# Refining a minibinder against ribonuclease Z

The target is ribonuclease Z from Bacillota, possibly a single domain of it, and the binder is a 92-residue miniprotein. Nothing here was tested at the bench: all structures and effects on binding are a model's predictions.

Target sequence: MEVILTLENRNGMLFNHRRLSRDRRVCEKILDYSNEKELWMNAYSRKLFTDLTDINSIQVDEEFLDKSQSICFVENQDITPYLPKIDTLVLFQWNRDYPADFFFTVDLSQWNLISTEDFEGTSHEKITMEVYKKDL

Starting binder: DDEIQELAAFIANKPNDRARAQAAFAIFDMLFNDTDNISEVIKEMKRILRALKKKLSASALRAVRKAFAEALGVSEEEFEEMLEEVREEDDN

Co-folded model of the target and the binder:
């Protein structure tokens, strides 16, 4: 299973139960990364894609981390219980400090950075897409 | 409000006016992305600025006001008018 997350500079994910930011270019990159594979998320995250071309591969389910064997876009859950079935982490770095009270805590020292790409967002000067694969 | 105090502290703990302006932009971005209601964003900004008045020098506070105005795409004068037009529901 692959998991996609968005992080601010201290690995923060949320502040007071809300996302820290959004960017259309990130949503487009997520869709491009998923390609023809199923992309799973909850209803909260699905709203980010409302104005983009509808893709039949988007599966909306509140238990998506339990049910998916494909690609999950995670904004508001701790993925730690699911690590045994996760082989790929796709991290979008906002490259900004946001206030945050909910954090990504996975120890990446056991993961291999296989890809990094900087790109310009619609409202962010530089966003970094990082792909990590689990060590074998 | 604990949220407002946390947001104010996030700005106030920055080491200089440039970093405080960047923090103000980040807070605007977060608030605006949570709601399309600009009036609610301005109400939140007003509460944050009120909390900052007790924490920052006048110069540092003006830098934050300027950053909020720039984030909204308006002049500082226009922003002050917007702040005056917005009624806070504040339980002083």
């Amino acid at each position: 299973m692959e998991v996609i997350l968005t992080l601010e500079n201290r690995n923060g994910m949320l502040f007071n139960h809300r996302r820290l930011s959004r960017d259309r270019r990130v949503c487009e990159k997520i869709l491009d990364y998923s390609n023809e594979k199923e992309l799973w998320m909850n209803a909260y995250s699905r709203k980010l894609f409302t104005d983009l071309t509808d893709i039949n591969s988007i599966q909306v389910d509140e238990e998506f981390l339990d049910k998916s064997q494909s690609i999950c876009f995670v904004e508001n859950q701790d993925i730690t219980p699911y690590l045994p079935k996760i082989d790929t982490l796709v991290l979008f770095q906002w490259n900004r400090d946001y206030p945050a009270d909910f954090f990504f805590t996975v120890d990446l020292s056991q993961w291999n950075l296989i890809s990094t790409e900087d790109f310009e967002g619609t409202s962010h000067e530089k966003i970094t897409m990082e792909v990590y694969k689990k060590d074998l | 409000d604990d949220e407002i105090q946390e947001l104010a502290a996030f700005i106030a703990n920055k080491p200089n006016d440039r970093a405080r302006a960047q923090a103000a932009f980040a807070i605007f971005d977060m608030l605006f992305n949570d709601t399309d209601n600009i009036s609610e964003v301005i109400k939140e900004m007003k509460r944050i600025l009120r909390a900052l008045k007790k924490k920052l020098s006048a110069s540092a506070l003006r830098a934050v006001r300027k950053a909020f105005a720039e984030a909204l795409g308006v002049s500082e004068e226009e922003f002050e008018e917007m702040l005056e037009e917005v009624r806070e529901e504040d339980d002083n």

The starting design rests its first two helices against target loops. On helix 1, E3, E6 and L7 touch the target's F15, and E3 also bonds to the target's N16 and R18. The binder's F10 lies against target residues D97, Y98 and P99, while its K14 pairs with D97.

On helix 2, A26, I27 and M30 add nonpolar contacts around the target's Y98, P99, F15 and L20. The binder's D29 hydrogen-bonds to the target's S21 and Y98 and forms a salt bridge with R96. Farther along, binder residues N33 and D34 meet the target's R22 and R18, respectively.

Each design is compared with the baseline, the best design up to that point. Replacements always refer to the binder.

## 1. F32A/N33A

F32A/N33A is predicted to be helpful. At the end of helix 2, F32 has no steady target contact, and N33 hydrogen-bonds to the target's R22. With alanines here, the binder's backbone bonds to the target's R22 and R19, and A33 nestles against R19, S21 and R22. The binder's D34 trades the target's R18 for R19 and gains a hydrogen bond to Y44.

Small side chains probably let the helix approach this loop more closely, although neither replacement can be credited alone. Both enter the baseline.

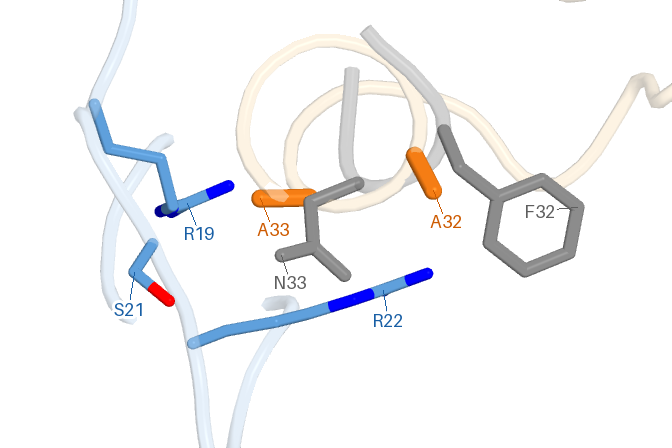
F32A/N33A beside target residues R19, S21 and R22, with old side chains in gray, new ones in orange and the target's residues in blue. Each close-up shows one of several predicted models, with close polar atoms joined by dashes; the text counts only contacts that most of the models share.

## 2. A32W/A33D

With A32W/A33D, the modelled interaction gets much weaker. D33 forms a salt bridge with the target's R22, but W32 finds no lasting partner, and the backbone hydrogen bonds of both alanines disappear. The binder's D29 also loses its hydrogen bonds to the target's S21 and Y98. A new charge pair apparently cannot make up for a poorer fit along the helix, and the alanines stay.

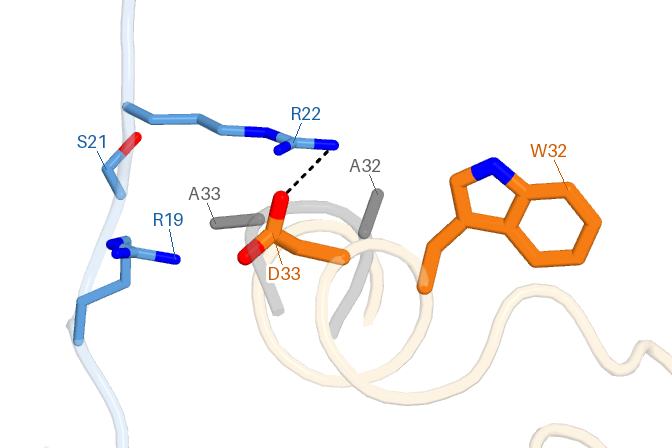
A32W/A33D with the target's R19, S21 and R22.

## 3. A32Y/A33Y

A32Y/A33Y ranks far worse than the baseline. Y33 touches the target's R22 and hydrogen-bonds to it and to S123, while Y32 makes no steady contact. The close fit against the target's R19 and S21 is gone, and the binder's D34 returns to R18, giving up R19 and Y44. Together with design 2, this suggests that the end of helix 2 sits best with little bulk.

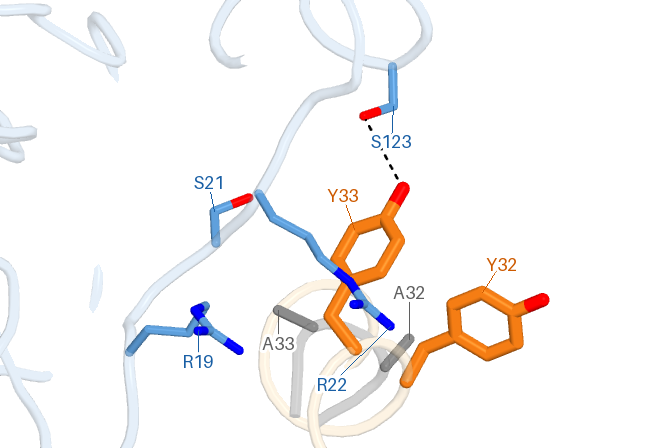
A32Y/A33Y with the target's R19, S21, R22 and S123.

## 4. F10N/L31T

F10N/L31T is predicted to be severely damaging. In the baseline, F10 covers the target's D97, Y98 and P99, whereas L31 only grazes the target's R18. The variant cannot be placed on the target reliably, so its contacts are unknown. Exchanging a broad ring for a small polar amide is a plausible cause, but threonine is less suited to a helix than leucine and may contribute too.

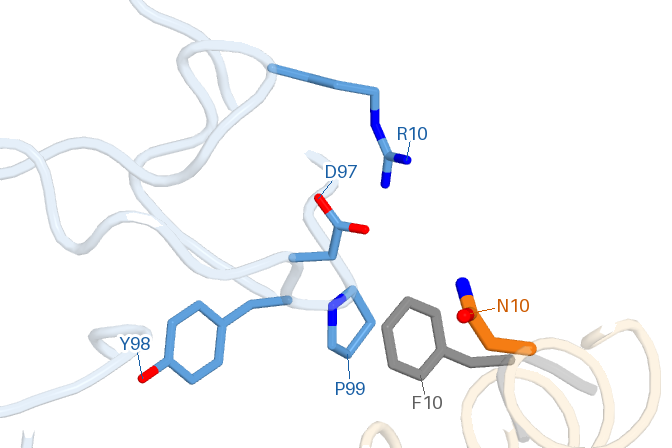
F10N, laid onto the baseline's pose, with the target's R10, D97, Y98 and P99.

## 5. I27V/L31D

Predicted affinity falls with I27V/L31D. Valine is one carbon shorter than isoleucine and loses the contact with the target's P99. D31 gains a salt bridge to the target's R18, but the binder's D34 loses its own to R19. The design thus swaps one charge pair for another while shedding nonpolar packing, which may explain the decline.

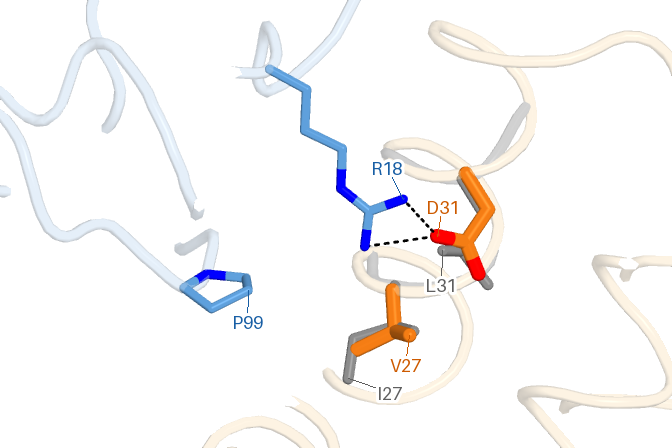
I27V/L31D with the target's R18 and P99.

## 6. F10I/I27V

The pair F10I/I27V is predicted to be very harmful. I10 keeps the contact with the target's P99 but lacks the ring's reach to D97 and Y98. V27 again has no steady partner, and the binder's L7 also comes away from P99. Both replacements remain hydrophobic, so this patch seems to need sufficient size and the proper shape as well.

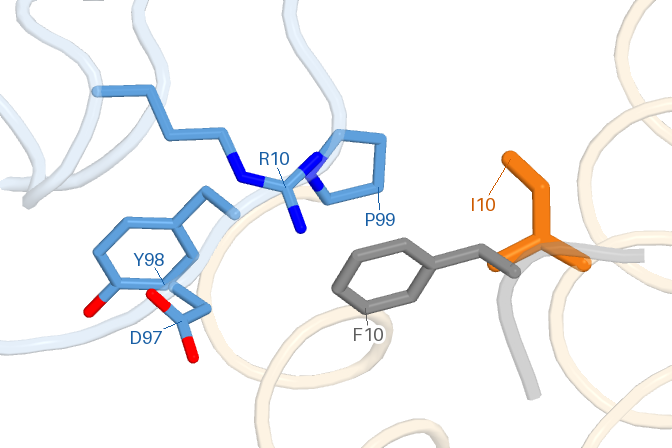
F10I with the target's R10, D97, Y98 and P99.

## 7. E6P/K14R

E6P/K14R ranks worse. P6 touches the target's F15 just as E6 does. In the loop after helix 1, K14 is only marginally in contact with the target's D97, and R14 holds no contact at all. These small differences hardly explain the result. Proline lacks the backbone NH that a helix uses for hydrogen bonding, so strain in helix 1 is a possibility.

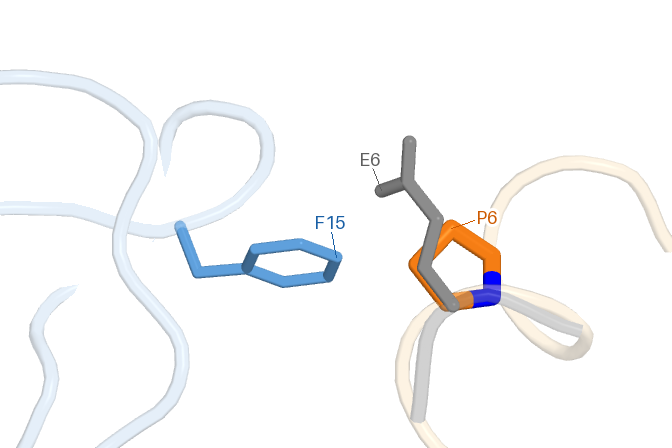
E6P beside the target's F15.

## 8. F10W

The modelled interaction gets stronger with F10W alone. Tryptophan meets the same target residues as phenylalanine: D97, Y98 and P99. Its larger double ring probably covers them more fully, consistent with the poorer showing of the designs carrying asparagine or isoleucine here. An existing contact can evidently be improved without adding partners. W10 joins the baseline.

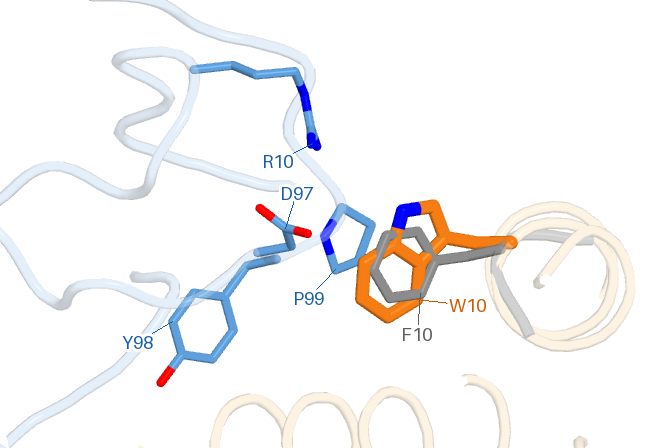
F10W with the target's R10, D97, Y98 and P99.

## 9. E3M

E3M is predicted to be harmless, with no clear gain. Near the start of helix 1, E3 lies against the target's F15 and N16 and hydrogen-bonds to N16. Methionine gives up that bond but keeps the packing and extends it to the target's R18. Elsewhere, the binder's D34 loses its salt bridge to the target's R19. These changes may offset one another, and the baseline keeps E3.

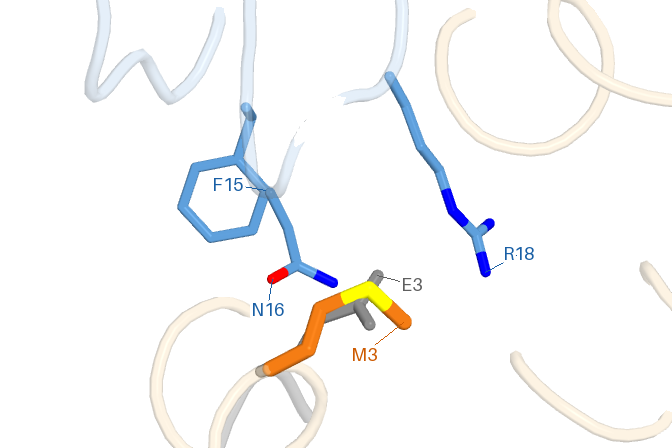
E3M with the target's F15, N16 and R18.

## 10. W10V/D34W

For W10V/D34W, predicted affinity falls. Valine scarcely reaches the target's P99, leaving most of tryptophan's patch uncovered. In the loop after helix 2, W34 packs against the target's F15 and R18 and bonds to the backbone of R19, but forfeits aspartate's salt bridge to R19 and hydrogen bond to Y44. The loss at position 10 fits the earlier trend, though the separate effect of D34W is unknown.

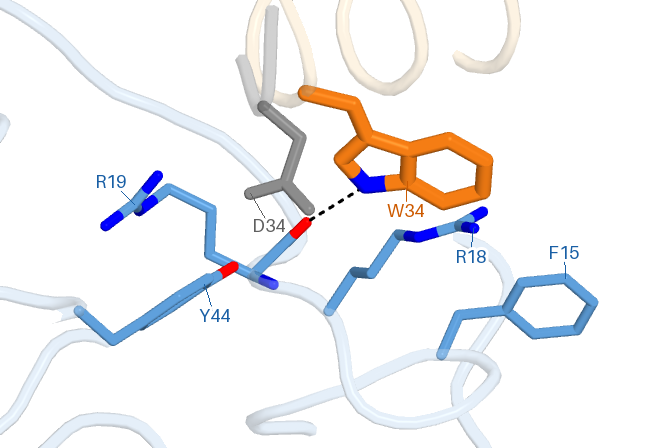
D34W with the target's F15, R18, R19 and Y44.

## 11. E3T

E3T ranks about level with the baseline. Threonine is shorter than glutamate and uncharged, yet it preserves both the packing against the target's F15 and N16 and the hydrogen bond to N16. Position 3 appears not to need a negative charge. With nothing gained, the replacement is not kept.

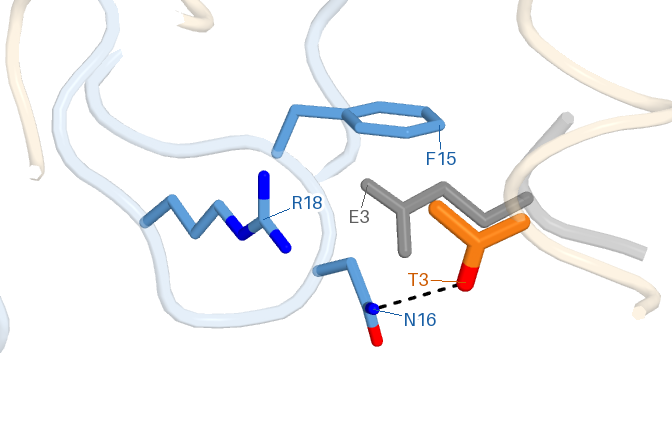
E3T with the target's F15, N16 and R18.

## 12. E6Q/E44Q

E6Q/E44Q is predicted to be tolerated, leaving the baseline in place. Q6 touches the target's F15 as glutamate does. On helix 3, Q44 loses the salt bridge that E44 makes to the target's R18. That bridge seems to contribute little, as is common for surface charge pairs that compete with water.

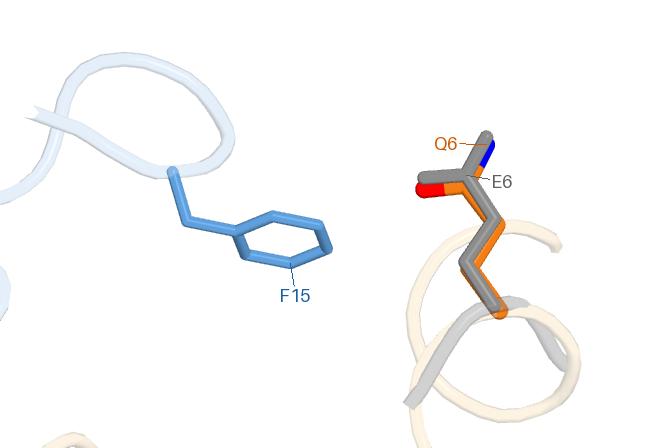
E6Q beside the target's F15.

## 13. L7P

L7P makes the modelled interaction far weaker. Leucine spans the target's F15 and P99, linking two separate loops, while proline reaches only F15. The disturbance spreads: the binder's E3 and D29 lose hydrogen bonds to the target's N16 and S21, and W10 comes away from D97. Proline probably both removes a useful hydrophobic side chain and distorts the helix that positions its neighbours.

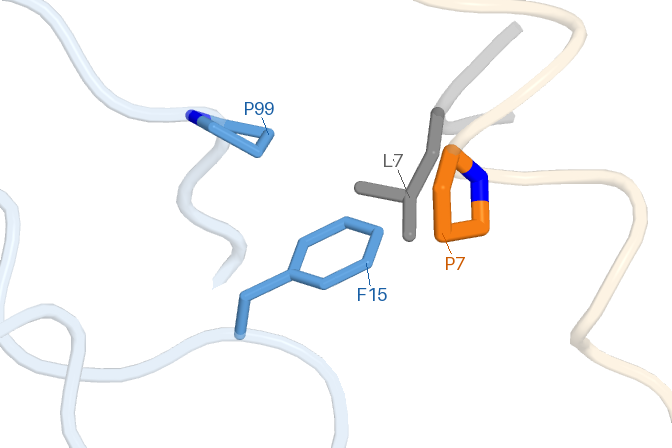
L7P with the target's F15 and P99.

## 14. M30L

M30L is predicted to be advantageous. On helix 2, methionine packs against the target's F15, L20 and P99. Leucine retains F15 and P99 and touches R18 in place of L20, while the binder's D29 loses its hydrogen bond to the target's S21. The contacts alone do not account for the gain. Leucine is less flexible than methionine and may fill this hydrophobic site with less loss of motion. It is carried forward.

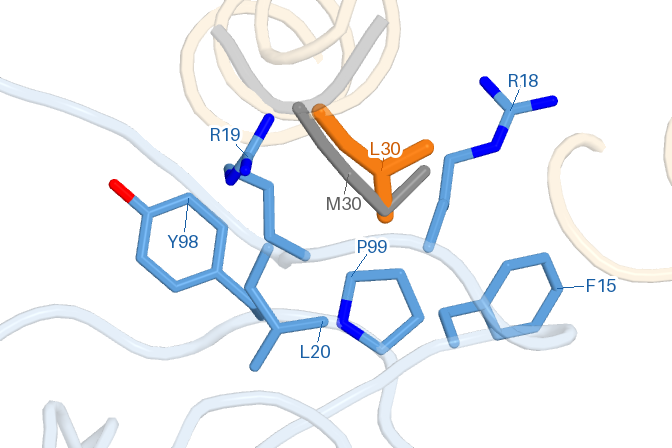
M30L amid the target's F15, R18, R19, L20, Y98 and P99.

## 15. E3H/L31Y

Predicted affinity falls sharply with E3H/L31Y. H3 keeps the hydrogen bond to the target's N16 but lacks the salt bridge that E3 makes to R18 in this baseline. Y31 packs against that arginine, which leucine merely brushes. Meanwhile, the binder's I27 leaves the target's P99, and its T35 loses a backbone bond to R22.

Since position 3 accepts other uncharged residues, the bulky tyrosine is the likelier cause, perhaps by shifting helix 2. This design does not separate the two.

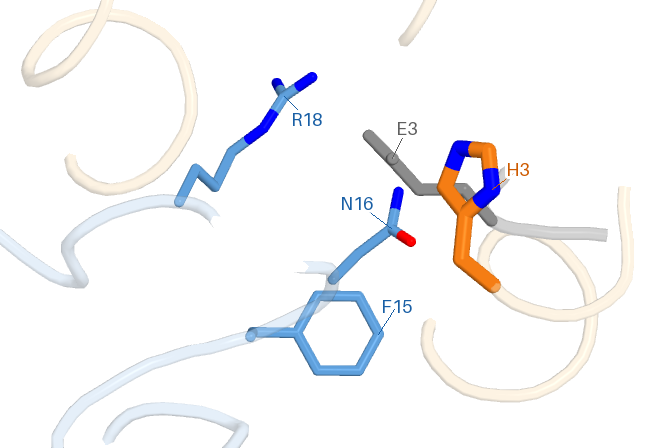
E3H with the target's F15, N16 and R18.

## 16. E3D/E6L

E3D/E6L leaves predicted affinity essentially unchanged. D3 touches the target's F15 and N16 and keeps the hydrogen bond to N16, without the salt bridge to R18. L6 contacts the target's F15, as E6 does. A more hydrophobic side chain at this edge brings no evident benefit in this pair, and neither replacement is adopted.

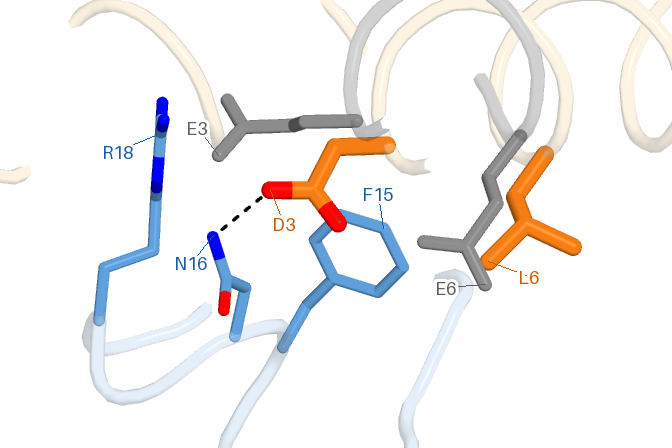
E3D/E6L with the target's F15, N16 and R18.

## 17. E6Q

On its own, E6Q is predicted to be harmless but no improvement. Glutamine has nearly the shape of glutamate and maintains the contact with the target's F15. This isolates what design 12 suggests, that the charge at position 6 matters little. E6 stays.

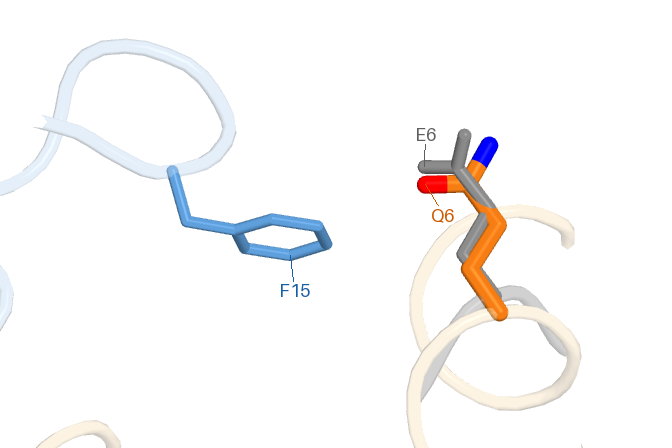
E6Q next to the target's F15.

## 18. F25R/A26S

F25R/A26S ranks better. On helix 2, F25 has no steady target contact, whereas R25 lies against the target's R96 and hydrogen-bonds to the backbone of S123. S26 preserves alanine's packing against the target's Y98 and adds a hydrogen bond to the backbone of D97. The binder's L30 also gains a backbone-to-backbone bond with the target's L20.

R25 and R96 are both positive, but arginines can stack, and the new hydrogen bonds may outweigh the repulsion. The gain belongs to the pair, and both are kept.

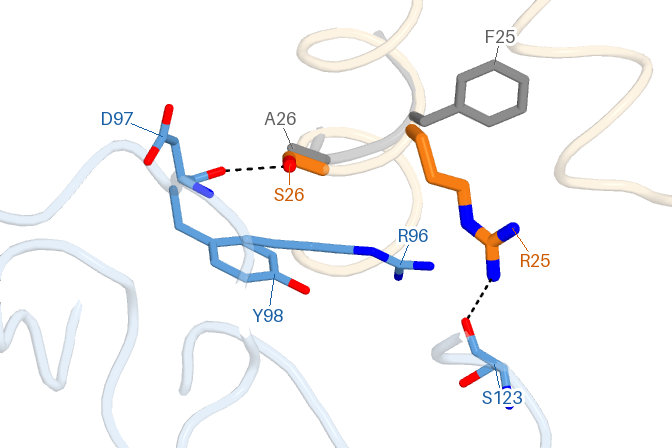
F25R/A26S with the target's R96, D97, Y98 and S123.

## The resulting binder

Design 18 is the best overall, combining F10W, F25R, A26S, M30L, F32A and N33A. It ranks far better than the starting design, and its interface is predicted with confidence.

Final binder: DDEIQELAAWIANKPNDRARAQAARSIFDLLAADTDNISEVIKEMKRILRALKKKLSASALRAVRKAFAEALGVSEEEFEEMLEEVREEDDN

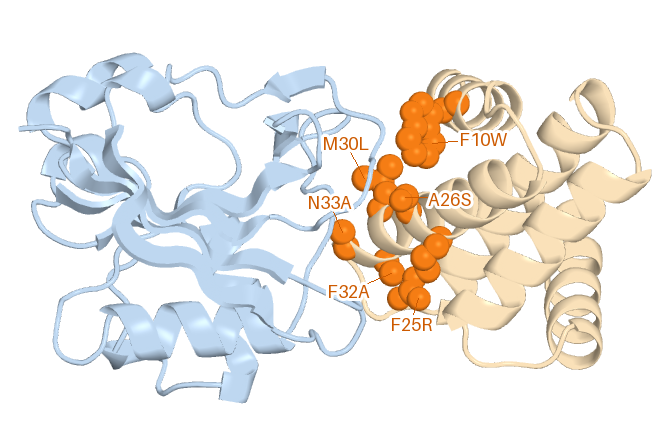
The whole final complex, with the target in pale blue, the binder in pale orange and the side chains that differ from the start as orange spheres.

## What this target wants

The predictions favor a hydrophobic centre over the target's F15, L20, Y98 and P99. On the binder, this means a large aromatic at position 10, preferably tryptophan, with leucines at 7 and 30 and isoleucine at 27.

Around that centre, they favor hydrogen bonds involving the backbone. Alanines at binder positions 32 and 33 fit the target's loop from R19 to R22, while arginine at 25 and serine at 26 together reach the target's backbone at S123 and D97. The binder's D29, D34 and D36 pair with the target's R96, R19 and R22, respectively, though none is tested alone. Binder positions 3 and 6 accept several chemistries, and the charge at 44 appears dispensable.

The predictions argue against proline in helix 1, smaller side chains at 10 or 27, and bulk at 32 and 33. Every design that replaces L31 also ranks worse, although always with a second replacement. A new salt bridge at the edge is a poor trade when the central packing loosens.